A binder for this site on bacterial pyruvate kinase has two kinds of chemistry to satisfy. A helix offers leucine, isoleucine and phenylalanine side chains flanked by charges, while the neighbouring strands present carboxylates, arginines and backbone groups that need partners if they are taken out of water.

The target sequence is: MFGTIDRFEEEFAVVEFDDRKVVNILKNKLPKEAKEGDVLKFHHDIITIDYKETEKRKREIEDLTKDLFE

The starting nanobody is: QVQLVESGGGVVQPGRSLRLSCAASGFLRSLHIIGWYRQAPGKQRELVASIISFDGKTNYADSVKGRFTISRDNSKNTMYLQMNSLKPEDTAVYYCATITRRNGVTYDYWGQGTQVTVSS

Predicted complex (target, then binder):
């Protein structure tokens, strides 16, 4: 299951899941290097950064920009 | 739940300027395109300006390049469209939107729109 970090607040990250639900996740539950725009993979109780999915979605957004103006 | 509220529209003379604002509640800033669309009566809605959430890269329709500037203030969760040198053909309802695509499926949220009228 994937969720994307939208922003950080004082103690938590605001995360949007692929079903569009928005959940606050405590910063200490996240990988230390996590930043806005990173795609998180949720597997049981483990949260990791999926760098391949992050780059894939960034490319999809860049391509989408071209499609929207055409 | 995401809500987008546009403001700053009005009636102005050709050559004048307007600044549109888009205030977001629950606004998502990551992995989205944030944009201004416009729709004139009897025409299809068109994207006039966009900004990519994760790197701030902007894009403009040819019809508004050099006249319109999109910007955002993440501290206020607000996006702006500065419209200079307005022309009668800029008359339209302007919509703020957030758009993303995942696995070929497009997802979006839209504001209610604000009217811009440019006439003598």
């Amino acid at each position: 299951m994937f969720g994307t970090i939208d922003r950080f607040e004082e103690e938590f990250a605001v995360v949007e899941f692929d079903d569009r639900k928005v959940v606050n996740i405590l910063k200490n539950k996240l990988p230390k290097e996590a930043k806005e725009g990173d795609v998180l993979k949720f597997h049981h109780d483990i949260i990791t950064i999926d760098y391949k999915e992050t780059e894939k979605r960034k490319r999809e957004i860049e391509d989408l920009t071209k499609d929207l103006f055409e | 739940q995401v809500q987008l509220v546009e403001s700053g529209g009005g009636v102005v003379q050709p050559g004048r300027s307007l600044r549109l604002s888009c205030a977001a509640s629950g606004f998502l800033r990551s992995l989205h395109i944030i944009g201004w669309y416009r729709q004139a009566p009897g025409k299809q809605r068109e994207l006039v300006a966009s900004i990519i959430s994760f790197d701030g890269k902007t894009n403009y329709a040819d019809s508004v390049k050099g006249r319109f500037t999109i910007s955002r203030d993440n501290s206020k969760n607000t996006m702006y469209l500065q419209m200079n040198s307005l022309k009668p053909e800029d008359t339209a309802v302007y919509y703020c939107a957030t758009i993303t695509r995942r696995n070929g499926v497009t997802y979006d949220y839209w504001g209610q729109g604000t009217q811009v009228t440019v006439s003598s």

All structures and binding effects here are computed, not measured, and may be mistaken. Numbering runs sequentially along each chain, without an antibody scheme. Target residues are labelled as such, and the rest belong to the nanobody. Each mutant is made from the best design so far, the incumbent, and its replacements carry forward only if it improves on that design.

## Mutant 1

Isoleucine stands in place of Leu28, arginine of Leu31, leucine of Ile33 and aspartate of Asn59. Leu28 grazes target Asp6, Leu31 lies among target Thr4, Gly37, Arg57 and Lys58, and the other two rest on the helix.

Against the incumbent, the mutant is predicted to bind more weakly. No reliable pose emerges, though arginine beside target Arg57 and Lys58 could be repelled.

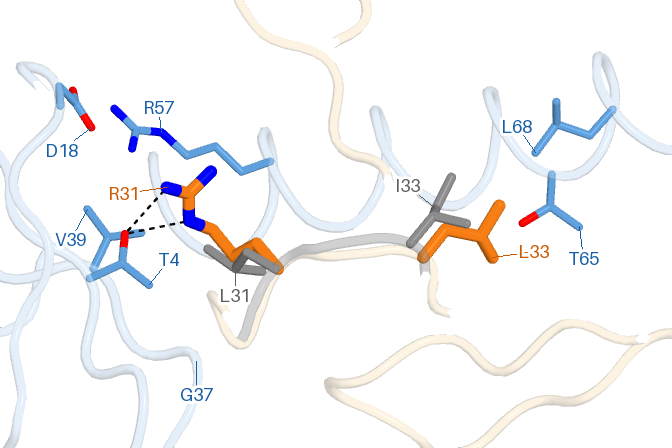
Arginine at 31 and leucine at 33 near target Arg57 and Leu68, with old side chains gray, new ones orange and target residues blue. Here and below, any dashes link polar atoms that lie close in one sampled model; the description keeps to bonds found in a majority of the models.

## Mutant 2

Aspartate goes in place of Thr100, a CDR3 residue that only brushes target Ile61 and Leu64.

Carrying it, the binder is expected to attach about as firmly. Aspartate stays equally peripheral, which probably explains why the charge is tolerated. Thr100 remains.

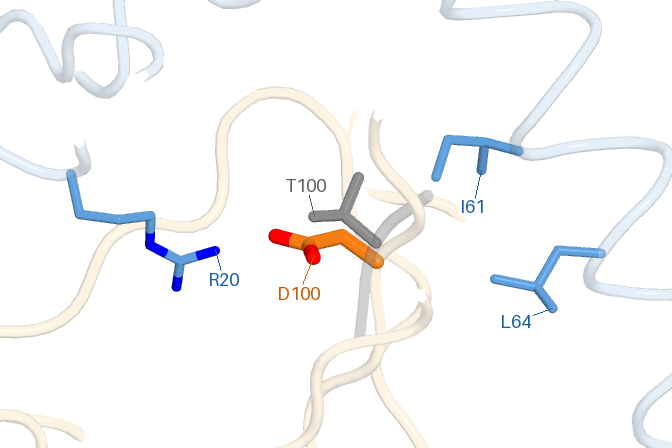
Aspartate at 100, with target Arg20, Ile61 and Leu64.

## Mutant 3

Serine comes in place of Phe54, arginine of Asn59 and tyrosine of Arg101. Phe54 covers target Lys58 and Ile61, Asn59 meets target Thr65 and Phe69, and Arg101 pairs with target Asp67.

Following these replacements, modelled binding is weaker. The pose is uncertain, but removing an aromatic contact and a salt bridge plausibly loosens the hold on the helix.

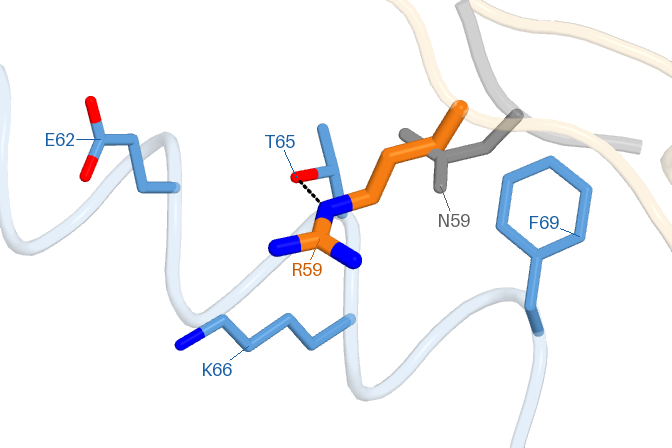
Arginine at 59, with target Thr65, Lys66 and Phe69.

## Mutant 4

Histidine sits in place of Leu28, phenylalanine of Arg29 and leucine of Thr100. Only Arg29 has substantial contacts, lying against target Arg7 and hydrogen-bonding through its backbone to target Asp6.

The binder ends up with worse predicted binding. Without a dependable pose, the cause cannot be assigned.

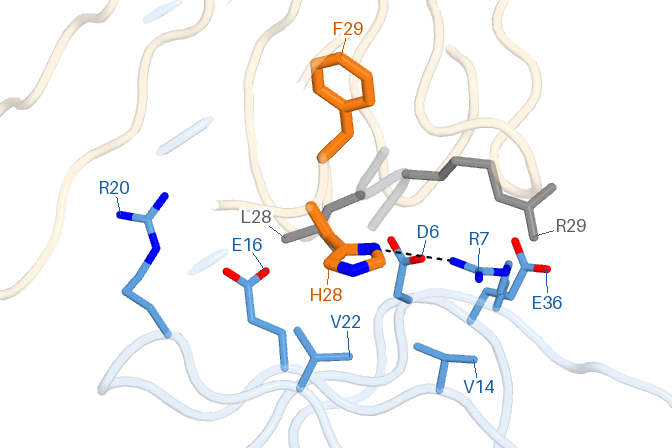
Histidine at 28 and phenylalanine at 29, with target Asp6 and Arg7.

## Mutant 5

Tyrosine appears in place of His32, valine of Ile33 and glycine of Ser50. His32 skirts target Glu16 and Arg20, Ile33 spans target Ile61, Leu64, Thr65 and Leu68, and Ser50 meets target Phe69.

With these changes the modelled interaction is reinforced, and the mutant becomes the incumbent. Tyr32 hydrogen-bonds to target Glu16 and Arg20, Val33 retains both leucines, and Ile52 and Ile99 gain helix contacts. Tyrosine's reach and closer seating by the smaller residues may both contribute.

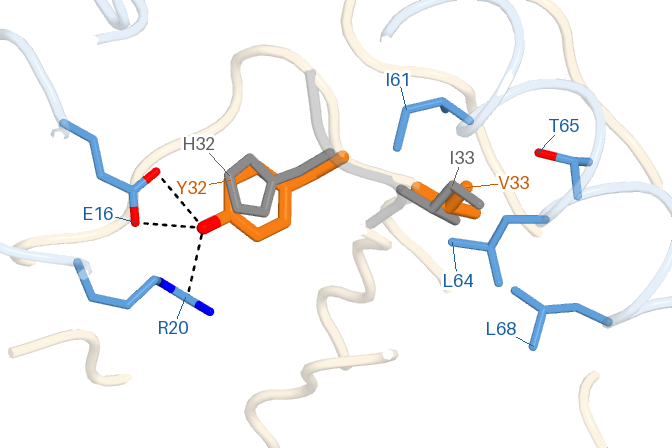
Valine at 33 and tyrosine at 32, with target Glu16, Arg20, Leu64 and Leu68.

## Mutant 6

Leucine goes in place of Phe27, aspartate of Tyr32 and arginine of Phe54. Phe27 is marginal, Tyr32 bonds to target Glu16 and Arg20, and Phe54 lies on the helix.

The combination sharply reduces predicted binding and yields no trustworthy pose. Repulsion is a reasonable suspect, since aspartate would face target Glu16 and arginine target Lys58.

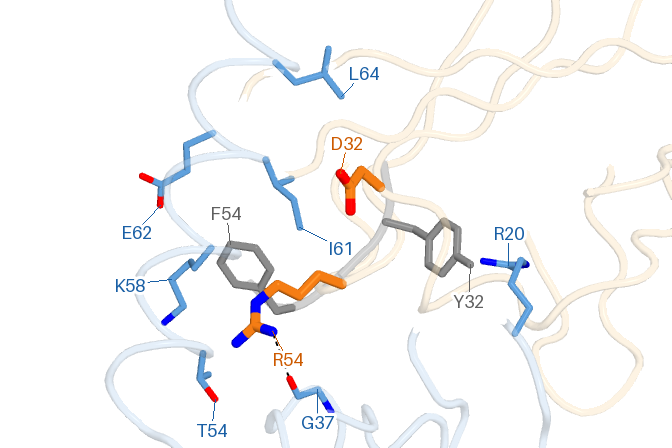
Arginine at 54 and aspartate at 32, with target Arg20, Lys58 and Ile61.

## Mutant 7

Glutamate stands in place of Leu28, valine of Asn59, leucine of Thr100 and tyrosine of Arg102. Leu28 now rests on target Asp6, Glu16 and Val22, and Arg102 pairs with that same glutamate. Asn59 contacts the helix, which Thr100 skims.

Compared with the incumbent, predicted binding is far weaker. The pose is unresolved, but adding an acid and removing a base near target carboxylates is probably costly.

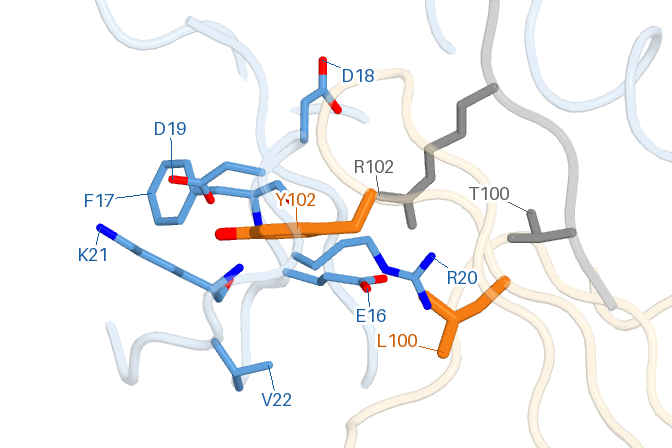
Tyrosine at 102 and leucine at 100, overlaid on the earlier pose near target Glu16 and Arg20.

## Mutant 8

Asparagine comes in place of Ser30, and valine of both Leu31 and Tyr32. Ser30 bonds to the target backbone, Leu31 contacts target Thr4, Arg57 and Lys58, and Tyr32 bonds to target Glu16 and Arg20.

This binder is expected to attach far less firmly, and it has no convincing pose. The short valines may simply fail to reach the old partners.

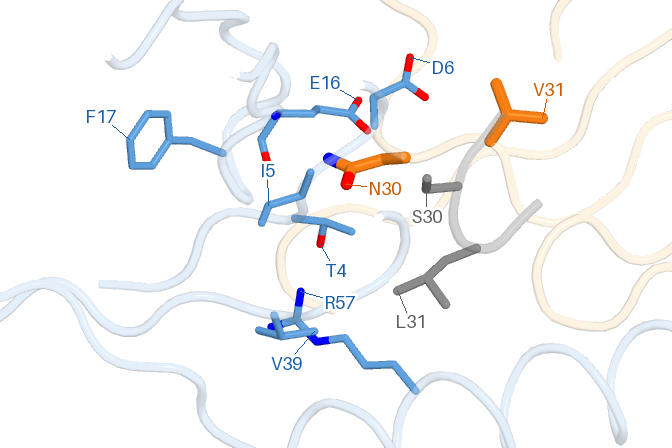
Asparagine at 30 and valine at 31, overlaid on the earlier pose near target Thr4 and Asp6.

## Mutant 9

Phenylalanine sits in place of Ile99, which touches target Leu64 and Leu68.

Following the replacement, computed binding is about as strong as before. The ring keeps only target Leu68, and Asn59 loses target Thr65. Extra bulk apparently buys nothing, and Ile99 stays.

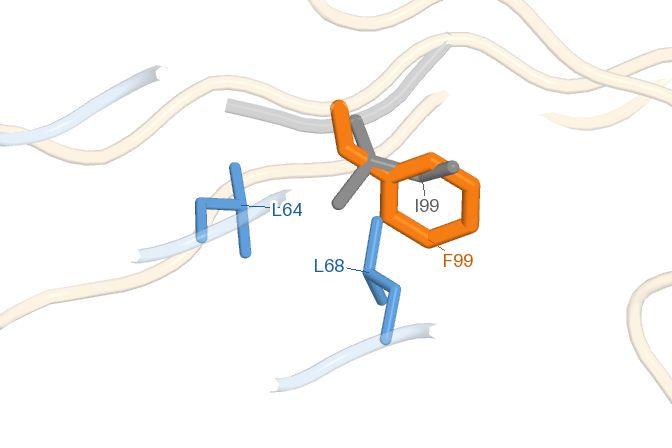
Phenylalanine at 99, with target Leu64 and Leu68.

## Mutant 10

Glycine goes in place of Ser30, which hydrogen-bonds to the backbone of target Ile5, Asp6 and Gly37.

The binder ends up with better predicted binding, and Gly30 is kept. Yet it scarcely touches those residues, so the contacts do not explain the gain. Glycine may allow an easier loop conformation in a cramped spot.

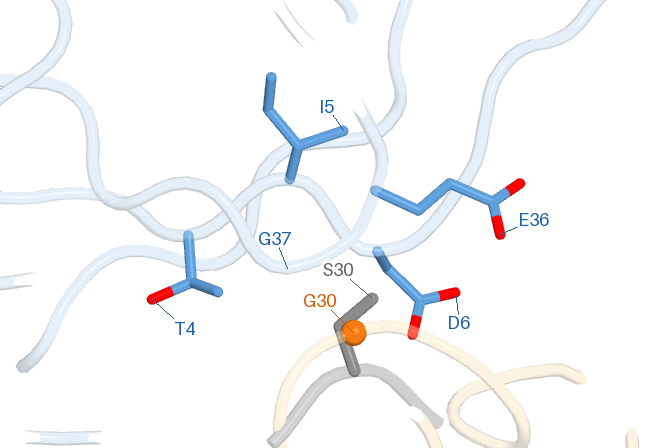
Glycine at 30, with target Ile5, Asp6 and Gly37.

## Mutant 11

Phenylalanine appears in place of Arg29, leucine of Ile34, valine of Lys57 and glycine of Asn103. Arg29 pairs with target Glu36 but abuts target Arg7, and Asn103 bonds to target Lys56 and Glu60. The other two lack lasting contacts.

The predicted interaction is reinforced, and all four carry forward. The backbones of Phe29, Gly103 and Leu28 bond to target Asp6, Glu60 and Glu16 respectively, while Tyr32 releases that last partner and Ile52 gains helix contacts. Relief of arginine–arginine repulsion may help, although no replacement is isolated.

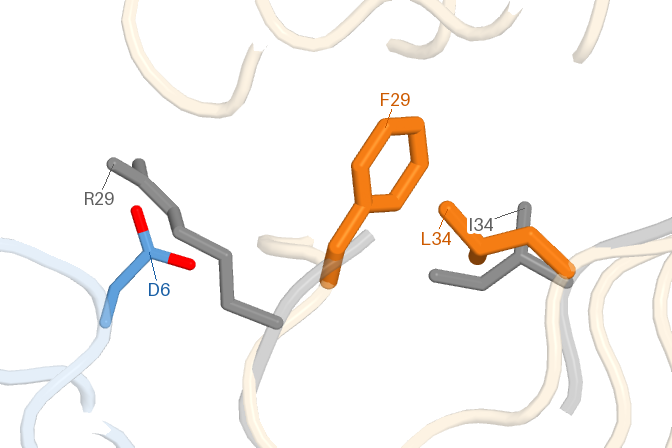
Phenylalanine at 29 and leucine at 34, with target Asp6 and the old binder overlaid on the new pose.

## Mutant 12

Leucine stands in place of both Phe27 and Gly30, isoleucine of Tyr32 and aspartate of Arg101. Phe27 leans on target Arg20, which Tyr32 now only grazes. Gly30 bonds to target Asp6, and Arg101 pairs with target Asp67.

The set greatly reduces modelled binding. The pose shifts, Leu28 leaves target Glu16 and Val22, and Asp101 hardly reaches the helix. Reversing a salt-bridged charge probably contributes.

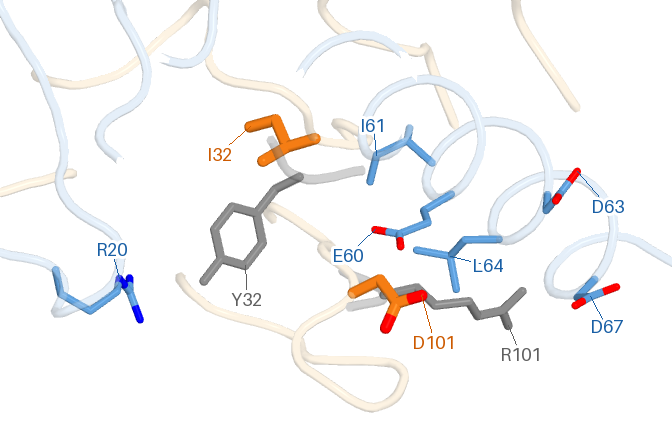
Aspartate at 101 and isoleucine at 32, with target Ile61, Leu64 and Asp67.

## Mutant 13

Tryptophan comes in place of Phe29, tyrosine of Leu31 and lysine of Arg101. Phe29's backbone bonds to target Asp6, Leu31 nestles against target Thr4, Gly37 and Arg57, and Arg101 holds its salt bridge.

Against the incumbent, this mutant is predicted to bind far more weakly. Tyr31 adds contacts, but Gly30 loses its bond to target Asp6, and lysine forms no salt bridge. The larger ring may displace CDR1.

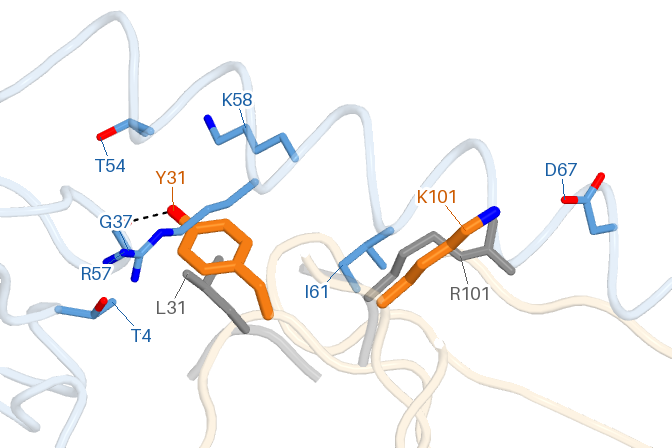
Tyrosine at 31 and lysine at 101, with target Gly37, Arg57 and Asp67.

## Mutant 14

Tryptophan in place of Phe29 and tyrosine in place of Leu31 return at the same sites, joined by serine in place of Gly50, which hardly meets target Phe69.

Carrying these, the binder is expected to attach much less firmly. Ser50 reaches target Phe69, but Gly30 and Leu28 lose backbone hydrogen bonds. Arg101 is retained here, which strengthens the suspicion against the bulkier CDR1 pair.

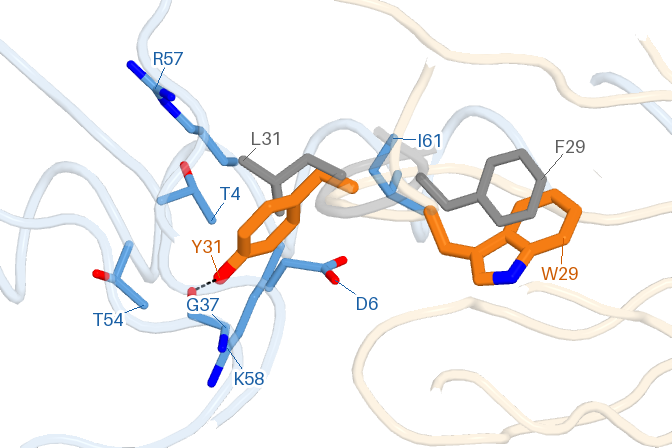
Tyrosine at 31 and tryptophan at 29, with target Thr4, Asp6 and Gly37.

## Mutant 15

Tryptophan goes in place of Gly26, which lightly brushes target Arg20.

Following this change, predicted binding is weaker. The indole settles on target Val22, while Leu28 loses both that contact and its hold on target Glu16. The new ring seems to displace a more useful neighbour.

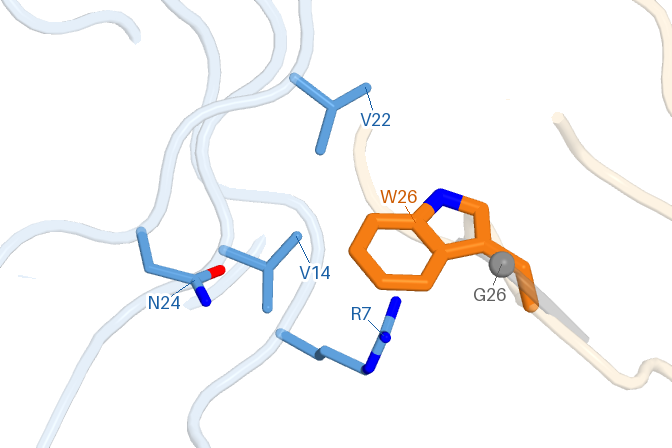
Tryptophan at 26 near target Val14 and Val22, with the old binder overlaid on the new pose.

## Mutant 16

Threonine sits in place of Phe29, alanine of Gly50, and phenylalanine of both Arg101 and Tyr109. Phe29, Arg101 and Tyr109 make polar links to target Asp6, Asp67 and Arg20 respectively, and Gly50 skims target Phe69.

The binder ends up far worse in computed binding. All three links vanish and the pose moves. New helix packing by Phe101 and Ala50 apparently cannot compensate.

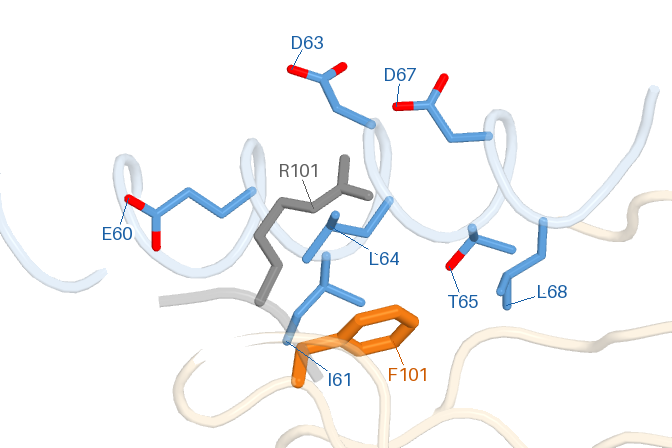
Phenylalanine at 101, with target Leu64, Asp67 and Leu68.

## Mutant 17

Phenylalanine again stands in place of Ile99, which now contacts only target Leu64.

The modelled interaction is essentially undisturbed, although the ring reaches target Leu68 as well. Either hydrophobic side chain seems adequate, and isoleucine remains.

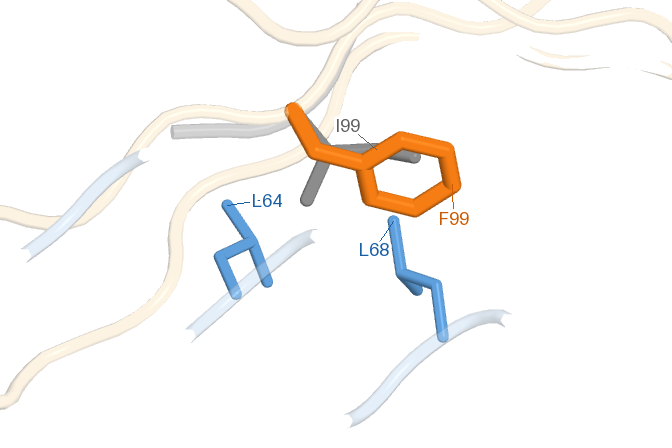
Phenylalanine at 99 beside target Leu64 and Leu68.

## Mutant 18

Aspartate appears in place of Gly26, tyrosine of Leu31 and tryptophan of Tyr32. Gly26 and Tyr32 graze target Arg20, while Leu31 sits against target Thr4, Gly37 and Arg57.

Together they sharply reduce predicted binding. Asp26 and Trp32 touch little. Tyr31 bonds to the backbone of target Gly37, but Phe54 loses that residue and Gly30 again loses target Asp6, suggesting crowding.

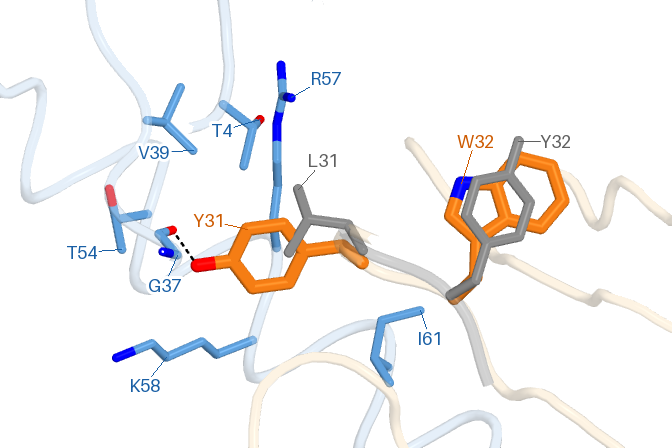
Tyrosine at 31 and tryptophan at 32, with target Gly37, Arg57 and Ile61.

## Mutant 19

Leucine comes in place of Gly30, and phenylalanine of Leu31, Tyr32 and Tyr109. Gly30 bonds to target Asp6, Leu31 lies between strand and helix, and Tyr109 bonds to target Arg20, which Tyr32 skirts.

Compared with the incumbent, predicted binding is weaker. Phe31 spreads onto target Val39, Lys58 and Ile61, but hydrogen bonds from positions 30, 74 and 109 disappear, probably outweighing the added packing.

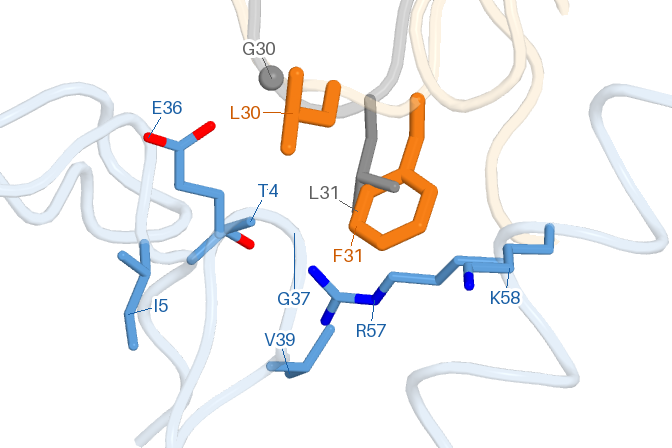
Phenylalanine at 31 and leucine at 30, with target Thr4, Gly37 and Val39.

## What the site asks of a binder

The best design is mutant 11, which also carries the replacements of mutants 5 and 10. It is predicted to bind far better than the start, with moderate confidence in the modelled interface.

Its sequence is: QVQLVESGGGVVQPGRSLRLSCAASGFLFGLYVLGWYRQAPGKQRELVAGIISFDGVTNYADSVKGRFTISRDNSKNTMYLQMNSLKPEDTAVYYCATITRRGGVTYDYWGQGTQVTVSS

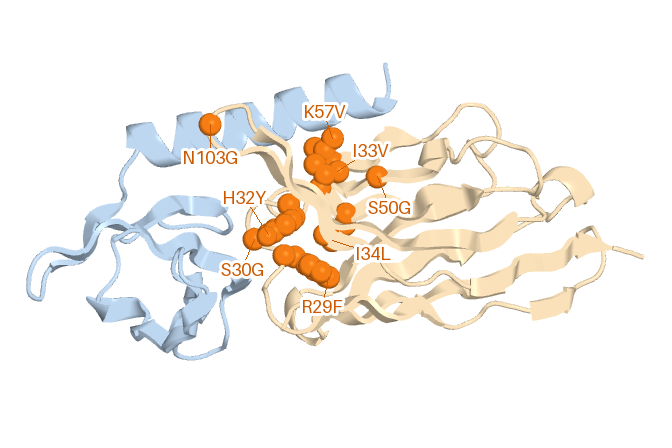
The final complex, with the target pale blue, the binder pale orange and side chains that differ from the start as orange spheres.

On the helix, the predictions favor hydrophobic cover of target Ile61, Leu64, Leu68 and Phe69, supplied by Val33, Leu47, Ile52, Phe54 and Ile99, with Asn59 alongside. Around it they favor polar partners: Arg101 for target Asp67, Arg102 for target Asp18, Tyr109 for target Arg20, and the backbones of Gly103 and Gly104 for target Glu60.

On the strands, they favor a close-fitting CDR1 whose backbone reaches target Asp6 and Glu16, with glycine at 26 and 30, leucine at 28 and 31, and tyrosine at 32. They disfavor aromatic bulk at 26 or 31, added charges facing like charges, and loss of Arg101. Most of these preferences are inferred from combined replacements, but a theme recurs: extra packing does not improve predicted binding when it costs the hydrogen bonds and salt bridges that seat the loops.